# Editing a minibinder against a gp18 domain-containing protein

A methionine in a surface loop marked the site, its greasy side chain surrounded by aromatic rings from the binder. The target was a cyanophage baseplate Pam3 plug gp18 domain-containing protein from Halobacteriales, and the binder was a 78-residue minibinder. All structures and outcomes here were computed, and none was confirmed by experiment.

Target sequence: MTVETIPIPTEKAKRKEPIRLETTELDAWPGHRFEIRFDWNGQLDRWVLRLTHVETGREFVRAPACLMREYALDPYVTFVLFDPANQAERVTPENLGDGVELGVFPGPGGGS

Starting binder: MIKLSKKEYDEGFKIFQKAYKDAMKEVKKKGIKTKKAFEKAMEESFKKHGGNPKIDYRQYMSDRKQKFFMKRAGIKDD

Co-folded model of the target and the binder:
Amino acid sequence: MTVETIPIPTEKAKRKEPIRLETTELDAWPGHRFEIRFDWNGQLDRWVLRLTHVETGREFVRAPACLMREYALDPYVTFVLFDPANQAERVTPENLGDGVELGVFPGPGGGS
Amino acid sequence: MIKLSKKEYDEGFKIFQKAYKDAMKEVKKKGIKTKKAFEKAMEESFKKHGGNPKIDYRQYMSDRKQKFFMKRAGIKDD
């Protein structure tokens, strides 16, 4: 079983442009789709992460994007931002999608 | 698991982040390949960075998140 990650467009991240992605089939929870949004907040000097379960329209997460924090969309999936090289101190426009990755794993519902 | 105020949780989370970075350096340096050795590295690192001894680092690392990162690092779930 491979580690599942979601690619993020680095060019938009570096320009601090809004990022909107929609997943397709995930190993973590097959048959469901999730909308992933990153919006740069210059006042906070932070990305704001928004996560929505597409089929229900329910927004589960609207929070600053932090490394190693669990962003749960129970019972479906949990997302995590992480740096495989273990060098980043925070999520920045320069590293989002380029060093910092978005991982996804099964929620407490077990991927049924 | 000990109930924490928002302030206590946030402070411990910062300690956890430092502990995770250091534990992963130990994993690479020592070639840690077992869950037991990984968990010991996490426990020791959490304590080293000032983690409250009454709080388990697993309060900040769910079993599912730990499994994800262990899998990525090639650490066997034994």

In the starting model, F13, F16 and Y20 of binder helix 1 gathered around that methionine, target M68. Helix 3 lay across target strand residues, including V3, F82 and F105. Each mutant was made from, and compared with, the best design so far, called the current lead. Edited positions always belong to the binder.

## F16→Y and K65→R

With F16→Y and K65→R together, predicted binding was greatly reduced. In helix 1, F16 had rested against target M68. In helix 3, K65 had hydrogen-bonded to that methionine's backbone, touched target F105 and formed a salt bridge with target E70. The mutant could not be placed reliably, so its contacts were unknown. Either the added hydroxyl or the bulkier charged group may have fitted poorly.

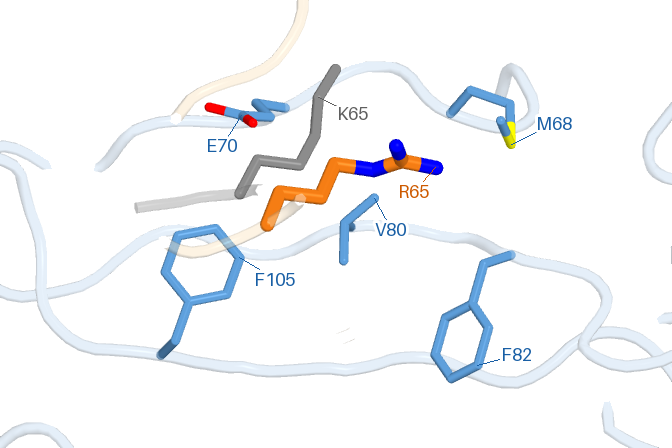
K65→R near target M68, E70, V80, F82 and F105, with the old side chain gray, the new one orange and target residues blue. In every panel, a dashed line is a polar contact in that particular model; only those that persist from model to model count as bonds in the text.

## S62→Y

S62→Y ranked far worse. This loop serine had hydrogen-bonded to target E70 through both its backbone and its side chain, and the mutant had no dependable binding position. Tyrosine also carries a hydroxyl, but at the far end of a ring, so it probably could not reproduce the short link.

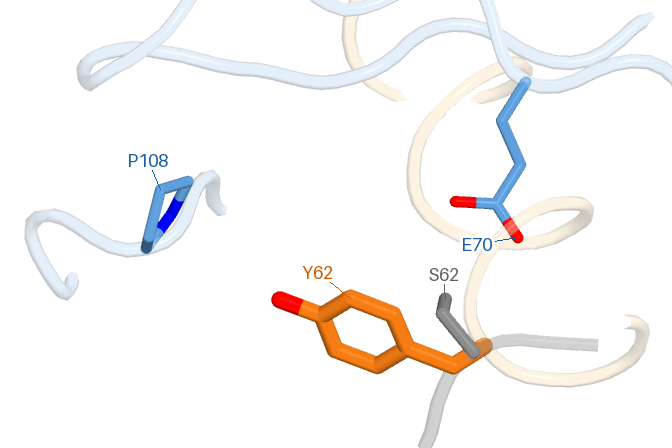
S62→Y laid onto the earlier design's pose, with target E70 and P108.

## S62→N and K71→R

The mutant carrying S62→N and K71→R was expected to be a much weaker binder. K71, in helix 3, had touched target M1, but the new complex was too uncertain to interpret. Asparagine can hydrogen-bond, yet it may have lacked the geometry serine offered target E70. The arginine could also have contributed.

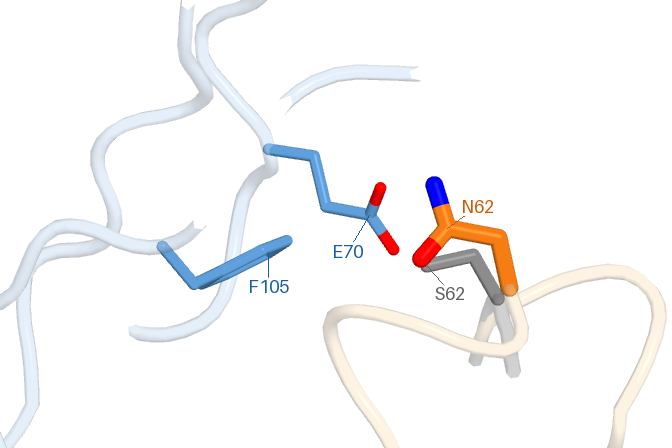
S62→N laid onto the earlier design's pose, beside target E70 and F105.

## Y20→L

Y20→L sharply reduced predicted binding. The tyrosine had lain against target M68, whereas leucine gave no trustworthy arrangement of the two chains. Methionine sulfur interacts favorably with aromatic rings, and a shorter, branched hydrocarbon was plausibly a poor substitute.

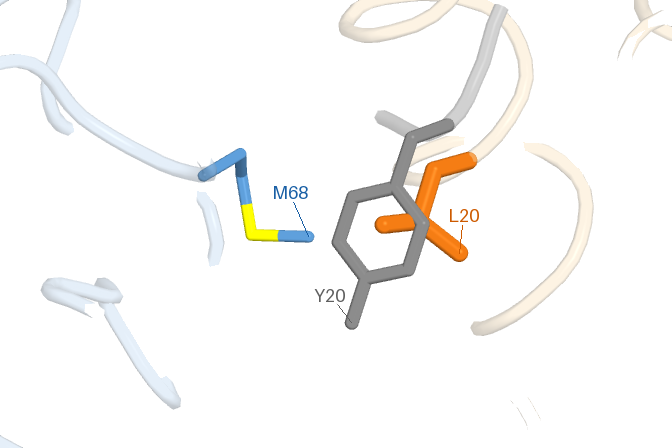
Y20→L next to target M68.

## S62→F and R64→E

Combining S62→F with R64→E gave a mutant that ranked much worse. R64, in helix 3, had hydrogen-bonded to target T78 and the backbone of P106 while leaning on F105 and G107. No reliable complex emerged. Phenylalanine removed the hydroxyl that had bonded to target E70, but its effect could not be separated from the charge reversal.

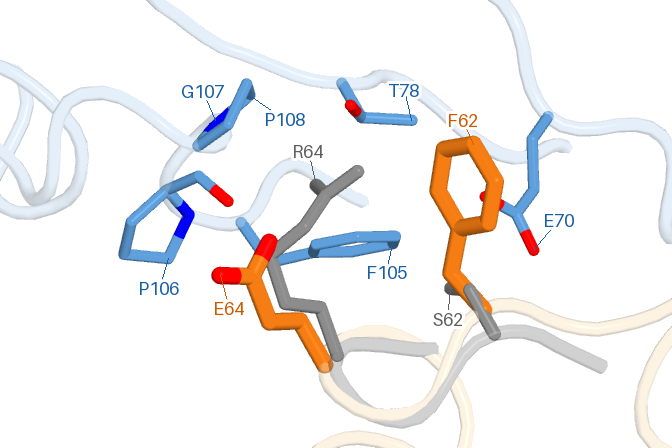
S62→F and R64→E laid onto the earlier design's pose, with target E70, T78 and F105 through P108.

## F13→I and S62→H

Predicted binding fell steeply with F13→I and S62→H. F13 had covered target M68 and R69, and S62 had held target E70; where their replacements sat was uncertain. Losing the ring may have mattered, although every mutant that replaced this serine with something larger had fared similarly.

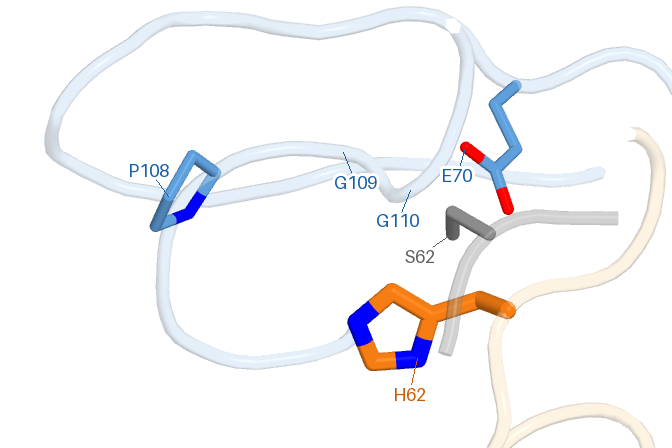
S62→H with target E70, P108, G109 and G110.

## Y20→F

Y20→F improved predicted binding and became the current lead. Phenylalanine contacted target M68 just as tyrosine had, so the contacts alone did not explain the gain. Together with the leucine result, it suggested that the ring was useful and the hydroxyl a liability in these hydrophobic surroundings.

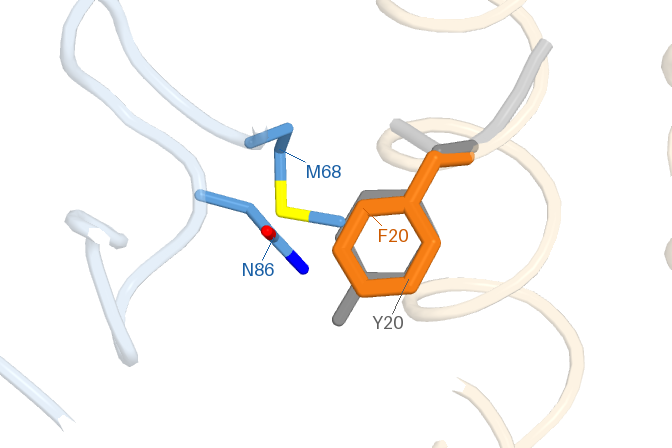
Y20→F near target M68 and N86.

## Y60→N

Y60→N was expected to be a far weaker binder than the current lead. The loop tyrosine had only grazed target E70, yet the mutant could not be positioned with confidence. So slight a contact hardly explained the result; perhaps the ring supported the binder's own fold.

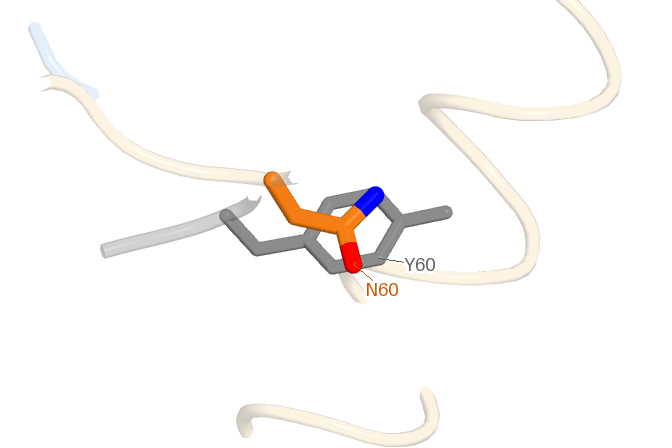
Y60→N laid onto the earlier design's pose, with no target residue close enough to be drawn.

## D10→E and R64→E

The pair D10→E and R64→E ranked better, and both edits were carried forward. D10, in helix 1, had made no consistent target contact, while the longer glutamate formed a salt bridge with target R69. E64 kept contact with target F105 but gave up the arginine's hydrogen bonds and its contacts with G107 and P108.

Elsewhere, binder R72 gained a salt bridge with target E101, and helix 3 lost contacts with target M1, V3 and V80. The extra reach at position 10 was a plausible benefit, but neither edit was tested alone. Since E64 was tolerated here, S62→F became the likelier cause of the earlier loss.

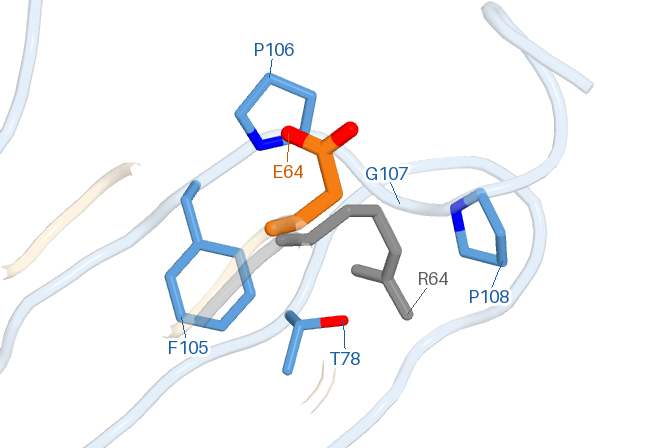
R64→E with target T78, F105, P106, G107 and P108.

## E64→I

E64→I ranked worse, so glutamate stayed. Isoleucine touched target P106 as well as F105, and helix 3 regained contacts with target M1, V3 and V80. The added contacts thus did not account for the outcome. One possibility was that a β-branched, hydrophobic residue suited this early part of the helix less well.

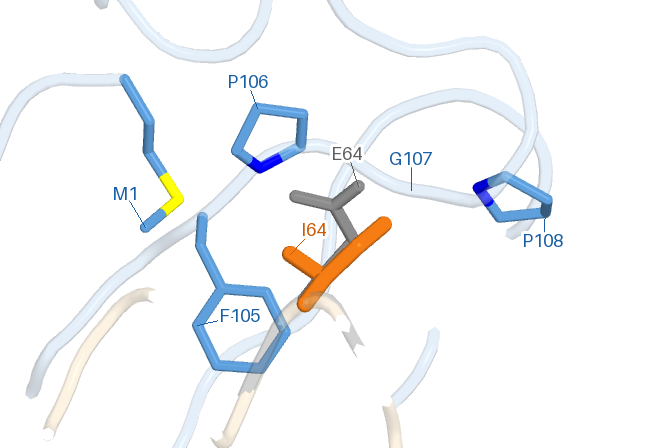
E64→I with target M1 and F105 through P108.

## K65→A

With K65→A, predicted binding improved, making this mutant the current lead. Alanine still touched target E70 and F105, but lost lysine's salt bridge with E70 and its contacts with M68, including the backbone hydrogen bond. Meanwhile, binder K25 reached target N86, and binder F69 met target V80.

A small, helix-favoring residue may have let the surfaces settle together, without the cost of stripping water from a charge. That reading also fitted the poor result of the earlier mutant containing K65→R.

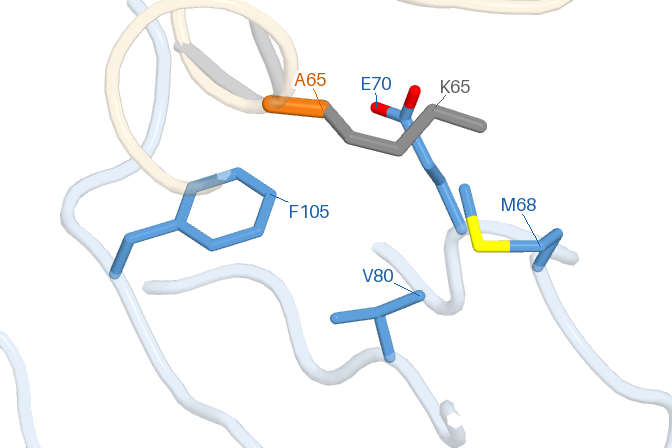
K65→A among target M68, E70, V80 and F105.

## I2→V

I2→V left predicted binding essentially unchanged and was not kept. Neither residue made lasting contact with the target from this N-terminal loop, so trimming one carbon presumably mattered little.

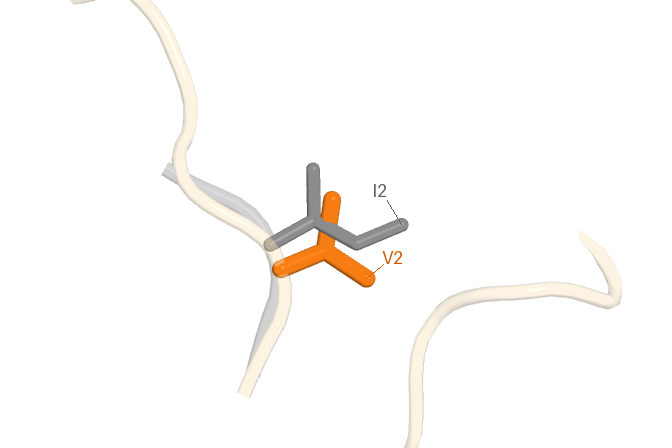
I2→V, with no target residue near enough to be drawn.

## I55→V and R72→L

The mutant with I55→V and R72→L was expected to be a stronger binder and became the current lead. Loop position 55 stayed clear of the target with either residue. In helix 3, R72 had touched target F82 and paired with target E101. Leucine gave up that salt bridge but contacted both V3 and F82. A better match to this hydrophobic patch was the natural explanation, although an indirect contribution from V55 remained possible.

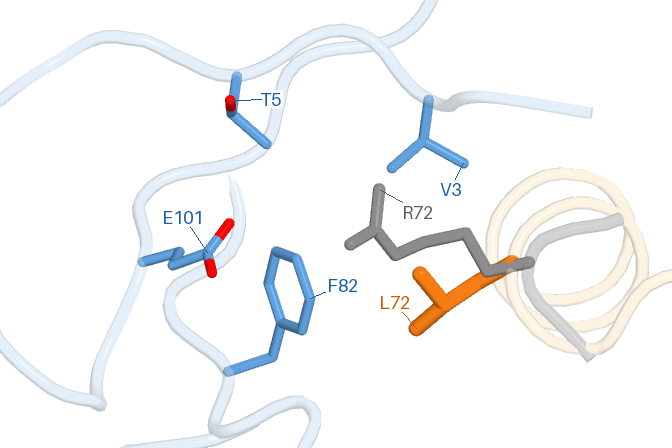
R72→L with target V3, T5, F82 and E101.

## Y60→F

Y60→F ranked about level with the current lead and was set aside. Like tyrosine, phenylalanine only brushed target E70. Set beside the asparagine result, this suggested that position 60 needed its ring but not its hydroxyl.

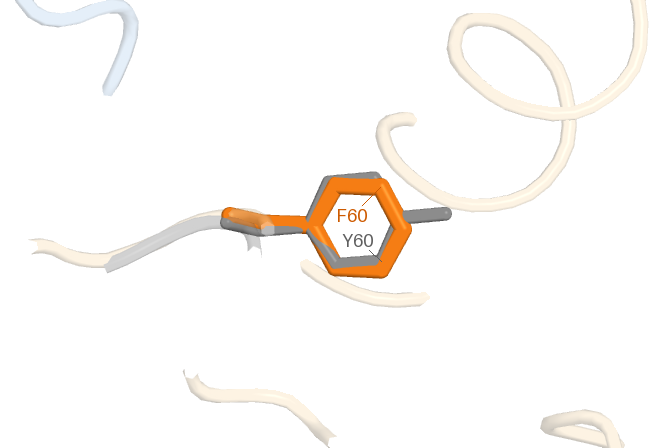
Y60→F, with no target residue close enough to be shown.

## V27→I and Y60→F

Predicted binding was also about unchanged with V27→I and Y60→F, and neither edit was kept. Position 27, in helix 1, did not engage the target before or after, and F60 again skimmed target E70. Binder K25 gained a hydrogen bond to the backbone of target N86, with no evident benefit.

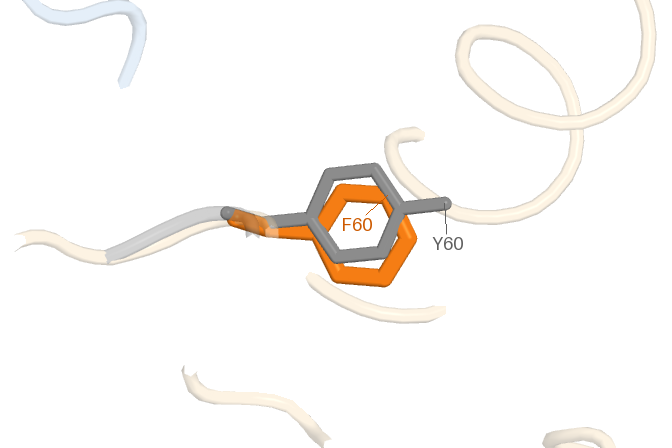
Y60→F in the mutant also carrying V27→I, with no target residue near enough to be drawn.

## F13→W

F13→W reduced predicted binding and was dropped. Tryptophan still contacted target M68 and R69, but binder F16 lost touch with that methionine. Binder K21 and K25 no longer rested against target N86, although K21 gained hydrogen bonds to N86 and A88. The larger ring may have nudged helix 1 out of its close fit.

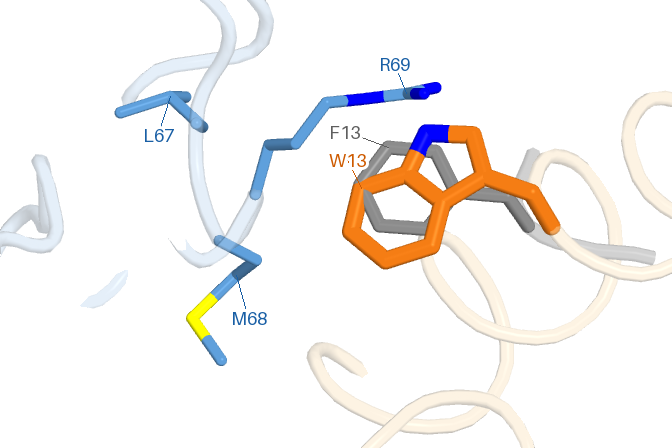
F13→W beside target L67, M68 and R69.

## The final design

The best design overall carried D10→E, Y20→F, I55→V, R64→E, K65→A and R72→L. It ranked far better than the start, and its interface was predicted with confidence.

Final binder: MIKLSKKEYEEGFKIFQKAFKDAMKEVKKKGIKTKKAFEKAMEESFKKHGGNPKVDYRQYMSDEAQKFFMKLAGIKDD

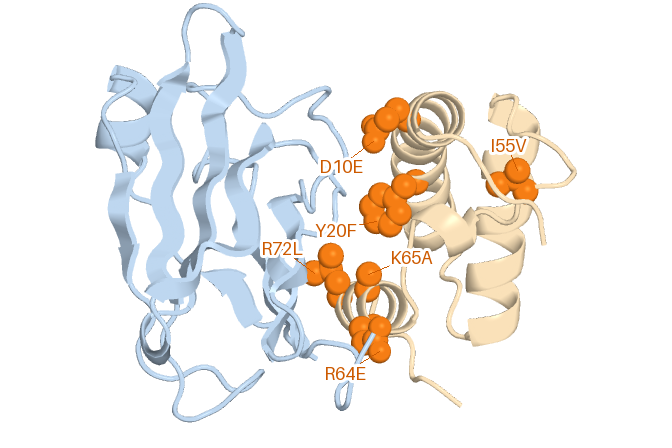
The whole final complex, with the target pale blue, the binder pale orange and side chains that differ from the start as orange spheres.

## What this target wants from a binder

The predictions favored phenylalanines around target M68, at binder positions 13, 16, 20 and 69. Binder F68 and L72 covered the hydrophobic patch at target V3 and F82, and small A65 sat against target E70 and F105. Positions 68 and 69 were never varied, so their importance was inferred from contacts alone.

Among polar residues, the predictions favored keeping binder S62 against target E70. Glutamates at positions 10 and 64 were favored as a pair, with E10 reaching target R69. Binder Q17 bonded to the backbone of target L67, and binder K21 paired with target E89, though neither was tested.

The predictions argued against larger residues at 62, leucine at 20, tryptophan at 13, isoleucine at 64 and losing the ring at 60. Salt bridges did not always need preserving: designs that gave them up at 65 and 72 for compact nonpolar side chains were expected to be stronger binders.